User: What surface of amicyanin, a bacterial copper protein, does this 71-residue minibinder cover?

Target: MVRYSIVLLAALAGAVATPVASRPVAAQAAAAAPMVHISNFTFGPQVLKVKVGQTVTWVNDDDIPHTVVSGTNLFKSKVLDTGDRFSFTFTRAGAYGYFCSLHPHMTGKVLVSA

Starting binder: DEMEEFLRSFRKKIRKQVARQKKLPNLTAASLAYIKKVESMSDEELIEDIKKEYPPEVLERLLKKWLKEKQ

Reply: It covers a patch made mostly of loops, where the target's hydrophobic Phe41, Ile64, Pro65, Val79 and Leu102 lie among polar residues such as Asn40, Asp62, Asp63, Asp81, His103 and His105. The binder meets it with helices 1, 2 and 4 and residues from its own loops. Every structure and binding effect described here is predicted by computation, not measured. Each round makes replacements in the incumbent, the best design so far.

User: What does I14L do?

Reply: It is computed to be favorable. In binder helix 1, Ile14 only grazes the target's Phe41 and Ile64, whereas leucine settles against both. Moving the branch point outward probably suits this hydrophobic patch better. This variant becomes the incumbent.

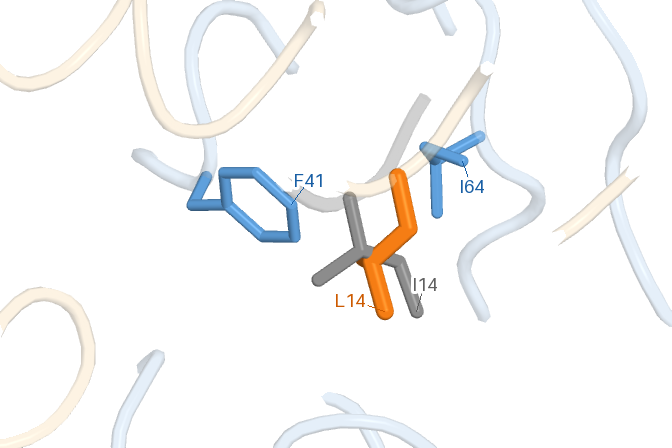
I14L beside target Phe41 and Ile64, with the old side chain gray, the new one orange and target residues blue. Throughout, dashed lines are the polar contacts of just the one model drawn; the text follows the consensus of the predictions, so the two can differ.

User: And L14V/Q17R, both in helix 1?

Reply: The modelled interaction gets stronger, and both replacements carry forward. Val14 keeps target Ile64 but lets go of Phe41. Arg17, like the glutamine, hydrogen-bonds to target Asn40, and it adds salt bridges to Asp62 and Asp63. Binder Lys13 and Lys16 also engage Asp63. A positive charge facing this acidic loop is a plausible cause, though the round does not separate the replacements.

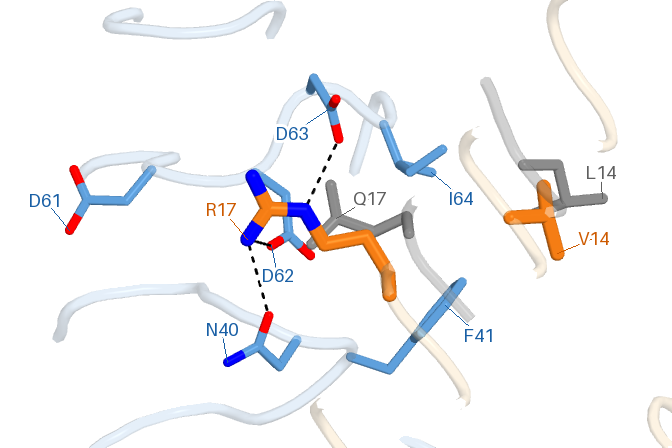
L14V/Q17R with target Asn40, Phe41 and Asp61 through Ile64.

User: What about V14Y/R17M at the same positions?

Reply: That pair is expected to hurt badly, so the incumbent stays. Tyr14 gains a hydrogen bond to target His103. Met17 lies against target Phe41 and Ile64 but cannot reproduce arginine's salt bridges or its hydrogen bond to Asn40. Those losses may outweigh the gain, although tyrosine's bulk could also contribute.

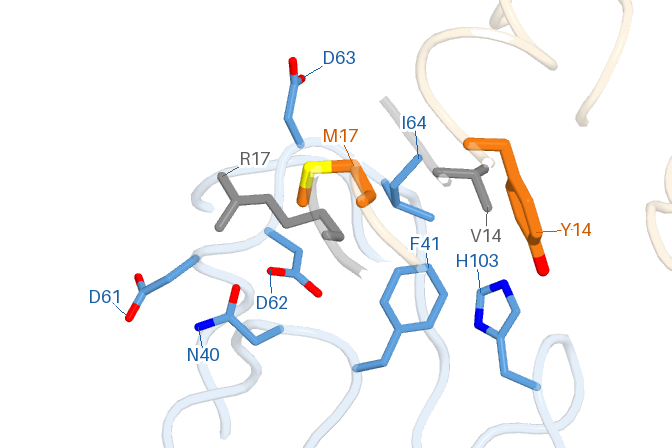
V14Y/R17M with target Asn40, Phe41, Asp62, Asp63, Ile64 and His103.

User: How does Q21A fare, further along helix 1?

Reply: Predicted binding is about the same, and Gln21 is retained. Alanine still touches target Asn40 but gives up a hydrogen bond to the backbone of Phe41, which suggests that this bond contributes little.

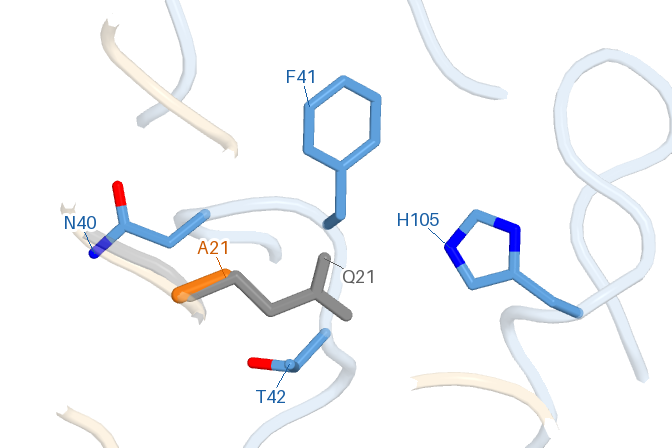
Q21A near target Asn40, Phe41, Thr42 and His105.

User: What happens with R8K/L62G?

Reply: The pair is expected to help, and it enters the incumbent. Position 8 in helix 1 has no lasting target contact with either side chain. In helix 4, Gly62 gives up leucine's contact with target Pro65, while binder Pro55 takes over from Tyr54 against target Leu102. These contacts do not explain the gain, and neither replacement can be credited alone.

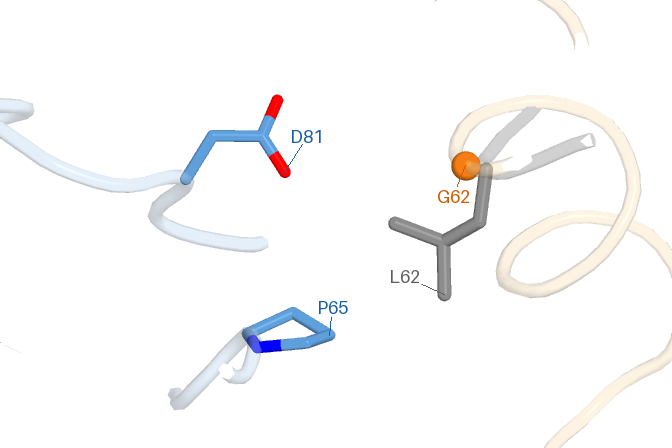
L62G near target Pro65 and Asp81.

User: What if R17Q restores the starting residue there?

Reply: The modelled interaction gets much weaker. Glutamine hydrogen-bonds to target Asp62 and touches Phe41 and Ile64, but the salt bridges to Asp62 and Asp63 disappear, as does the hydrogen bond to Asn40. This single replacement isolates the value of Arg17, probably its charge and reach together. Arginine stays.

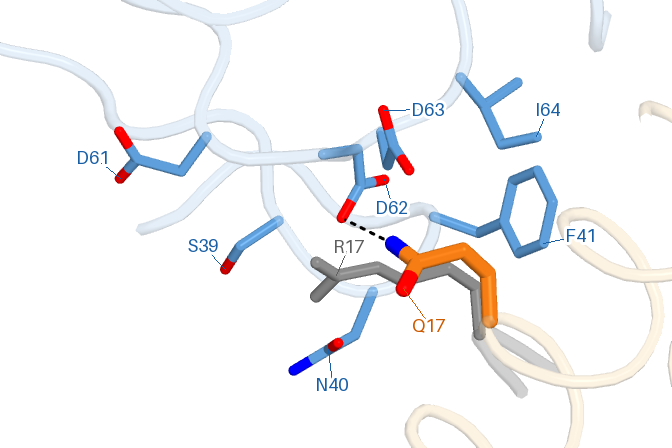
R17Q with target Ser39 through Phe41 and Asp61 through Ile64.

User: And L24N, in the loop after helix 1?

Reply: It is computed to be roughly neutral and is not adopted. Leu24 rests against target Thr42, which asparagine only brushes, so that contact appears dispensable.

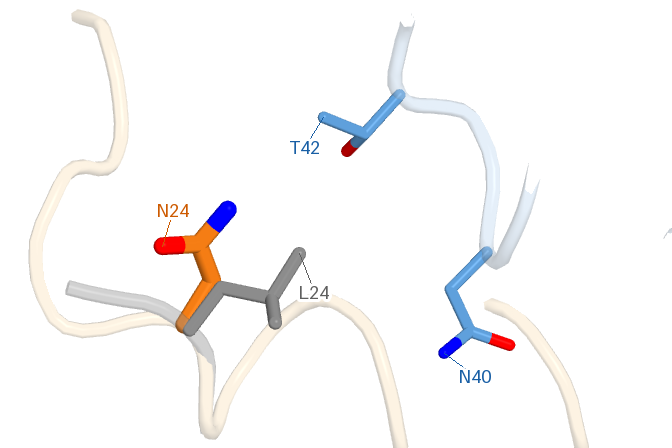
L24N beside target Asn40 and Thr42.

User: What does R17N do?

Reply: It is computed to be unfavorable, leaving the incumbent in place. Asparagine touches target Phe41 and hydrogen-bonds to Asp63, but loses Asn40 and Asp62. A short, neutral amide seems a poor substitute for a long side chain that forms salt bridges.

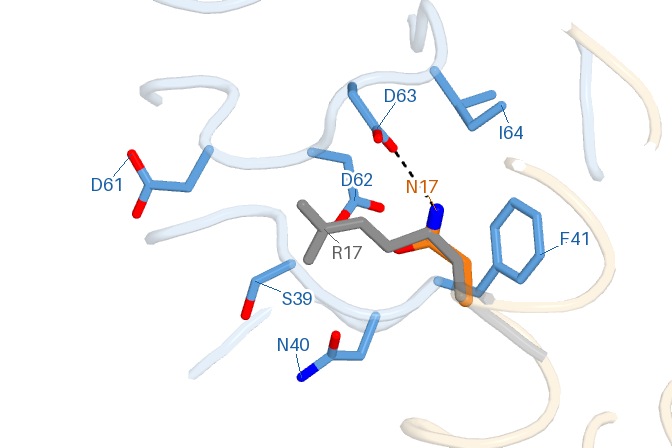
R17N with target Asn40, Phe41, Asp62, Asp63 and their neighbors.

User: How about an aromatic residue there, R17Y?

Reply: Tyrosine is expected to hurt greatly and is rejected. The variant cannot be placed reliably on the target, so there are no new contacts to interpret. Losing arginine's pairing with the acidic loop is a likely factor, and the rigid ring may also fit poorly.

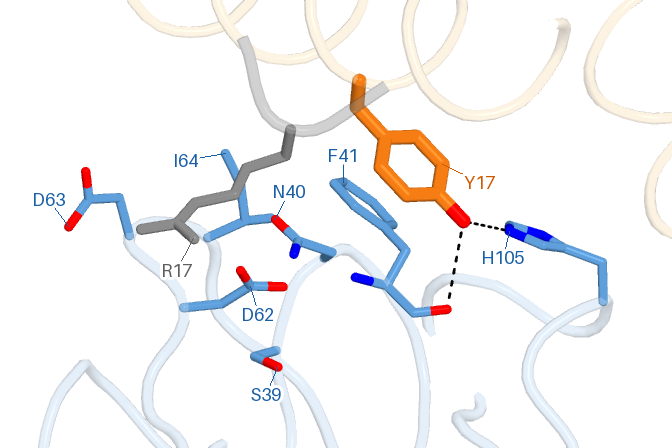
R17Y with target Asn40, Phe41, Asp62, Asp63, Ile64 and His105.

User: What comes of L24F/S31P?

Reply: The modelled interaction gets far weaker, and neither is kept. Phe24 loses leucine's contact with target Thr42, while position 31 only skims target His105 before and after. Loosening the Thr42 contact mattered little in L24N, so suspicion falls on Pro31, which lacks a backbone amide hydrogen and could distort helix 2. The round does not isolate it, however.

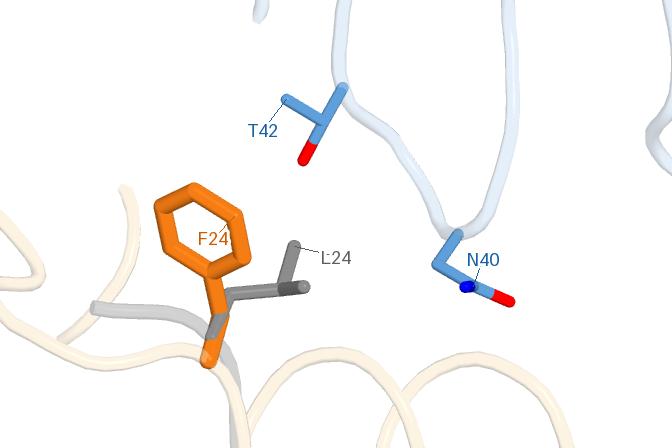
L24F beside target Asn40 and Thr42.

User: And F10I/Y54L?

Reply: This is computed to be highly unfavorable, so the incumbent stands. Phe10 in helix 1 normally covers target Ile64 and Pro65, and Tyr54, in a binder loop, hydrogen-bonds to target His103. With smaller aliphatic residues at both positions, no dependable bound arrangement emerges. Lost surface coverage, the lost hydrogen bond or both could be responsible.

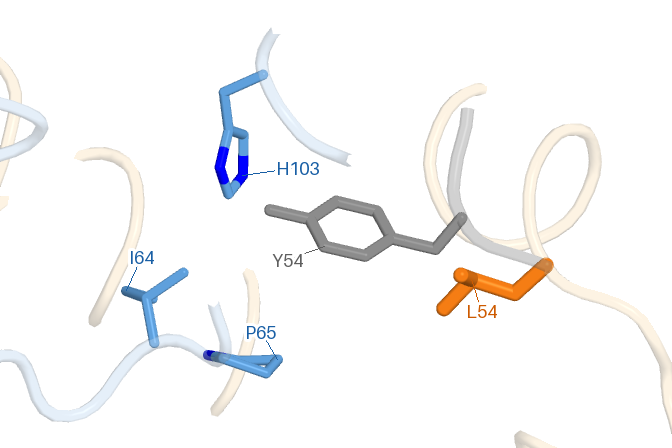
Y54L laid onto the incumbent's pose, with target Ile64, Pro65 and His103.

User: What is the effect of F10Y/R61Y?

Reply: The pair is expected to hurt severely and is dropped. Tyr10 still covers target Ile64 and Pro65. In helix 4, Arg61 had leaned on target Val79 and formed a salt bridge with Asp81, whereas Tyr61 hardly reaches Asp81. The missing charge pair is the visible loss, but a hydroxyl in the hydrophobic surroundings of position 10 may also be costly.

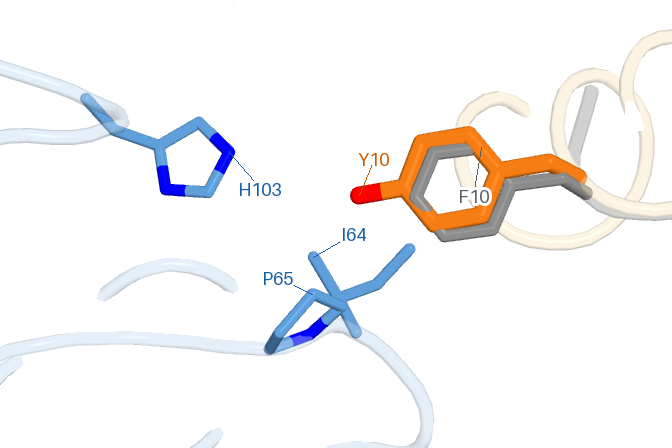
F10Y with target Ile64, Pro65 and His103.

User: How does Q21F/A30V compare?

Reply: It makes the modelled interaction much weaker and is not retained. Phe21 trades target Asn40 for Phe41, Thr42 and His105, while Val30 in helix 2 meets His105 as alanine did. The contacts give no clear explanation, though enlarging both residues near the same histidine might crowd it.

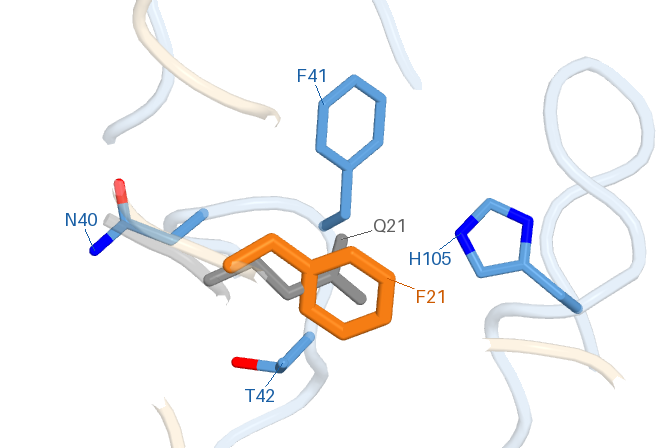
Q21F with target Asn40, Phe41, Thr42 and His105.

User: What about Y54F on its own?

Reply: It is computed to be unfavorable. Phenylalanine lies against target Pro65, Leu102 and His103, but lacks the hydroxyl for tyrosine's hydrogen bond to His103. The added nonpolar contact apparently does not repay that loss, and Tyr54 stays.

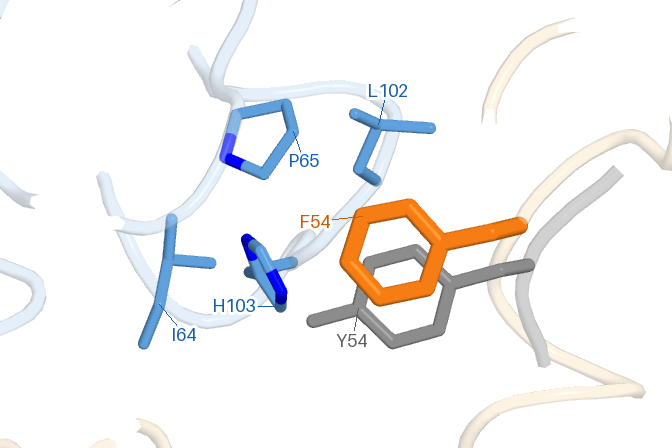
Y54F among target Ile64, Pro65, Leu102 and His103.

User: And A30L/Y54M?

Reply: These are expected to hurt, so neither carries forward. Leu30 maintains alanine's contact with target His105, while Met54 touches target Leu102 and abandons His103. That agrees with a useful hydrogen bond from Tyr54, although extra bulk at position 30 may share the blame.

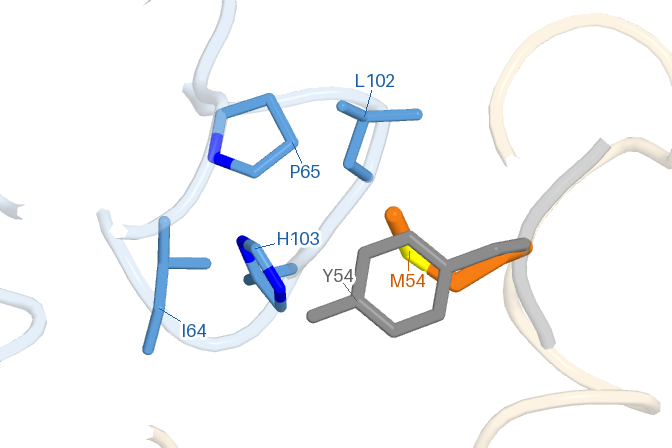
Y54M among target Ile64, Pro65, Leu102 and His103.

User: What does K13Q/Y34W give?

Reply: The modelled interaction gets weaker, and the incumbent holds. Gln13 in helix 1 still touches target Asp63, and Trp34 in helix 2 meets target Phe41 and His105 as tyrosine did. With the partners unchanged, the cause is unclear. Removing a positive charge near Asp63 or fitting in a larger ring could each carry a cost.

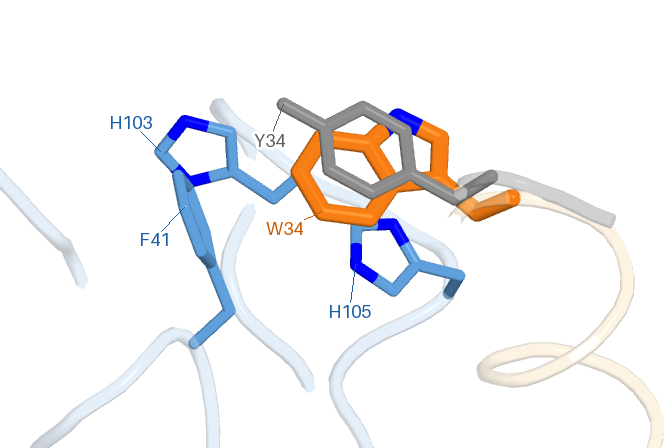
Y34W with target Phe41, His103 and His105.

User: How does F10L/R17F turn out?

Reply: It is computed to be strongly unfavorable and is set aside. The binder's position on the target becomes uncertain. Phe17 cannot form arginine's salt bridges, consistent with the other losses at that position, and Leu10 may cover target Ile64 and Pro65 less well than the ring did.

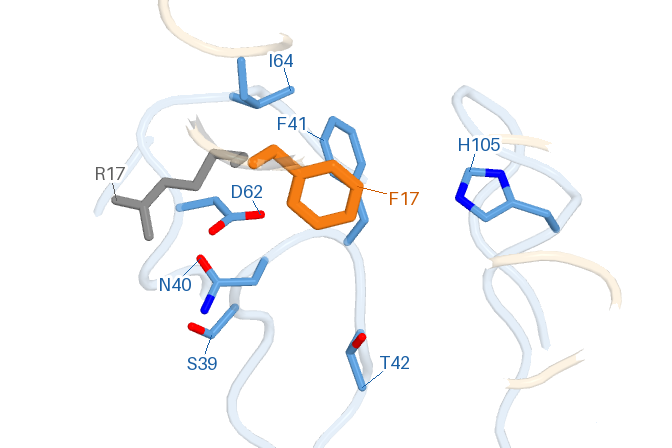
R17F laid onto the incumbent's pose, with target Asn40, Phe41, Asp62, Ile64 and His105.

User: And F10D/V18M?

Reply: This pair is expected to hurt a great deal, and the incumbent is unchanged. No trustworthy complex is predicted. Aspartate puts a negative charge where Phe10 met the target's hydrophobic Ile64 and Pro65, close to the acidic loop, which is plausibly costly. Methionine may also fit target Phe41 less well than the compact Val18 in helix 1.

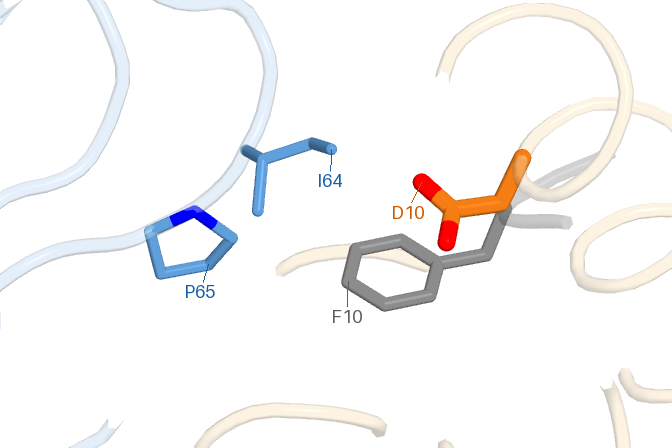
F10D beside target Ile64 and Pro65.

User: Which design is best overall, and what does this target want from a binder?

Reply: The incumbent from round five, which carries R8K/I14V/Q17R/L62G relative to the start. Its modelled interaction is far stronger than the starting binder's, and its interface is predicted with confidence.

Final binder: DEMEEFLKSFRKKVRKRVARQKKLPNLTAASLAYIKKVESMSDEELIEDIKKEYPPEVLERGLKKWLKEKQ

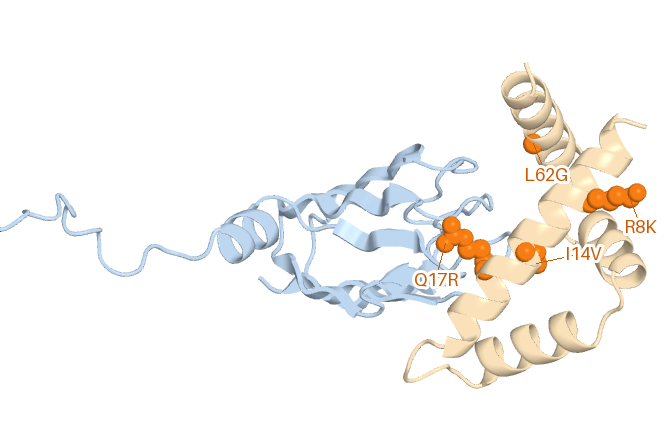
The whole final complex, with the target pale blue, the binder pale orange and side chains that differ from the start as orange spheres.

The predictions favor hydrophobic coverage bordered by positive charge. The clearest requirement is binder Arg17, which pairs with target Asp62 and Asp63 and hydrogen-bonds to Asn40. Tyr54 is also supported by a single replacement, apparently because its hydroxyl reaches target His103.

The evidence for other binder positions comes from paired replacements and is less certain. It favors Phe10 over target Ile64 and Pro65, Val18 and Tyr34 against target Phe41, a small Ala30 beside target His105, and the basic Lys13 and Arg61 facing target Asp63 and Asp81, respectively. Binder position 14 suits a modest aliphatic residue, while 21 tolerates alanine and 24 asparagine.

The predictions argue against neutral residues at binder position 17 and against removing the hydroxyl at 54. More tentatively, they favor keeping charge and polarity away from position 10, proline out of helix 2, and extra bulk away from the target's His105.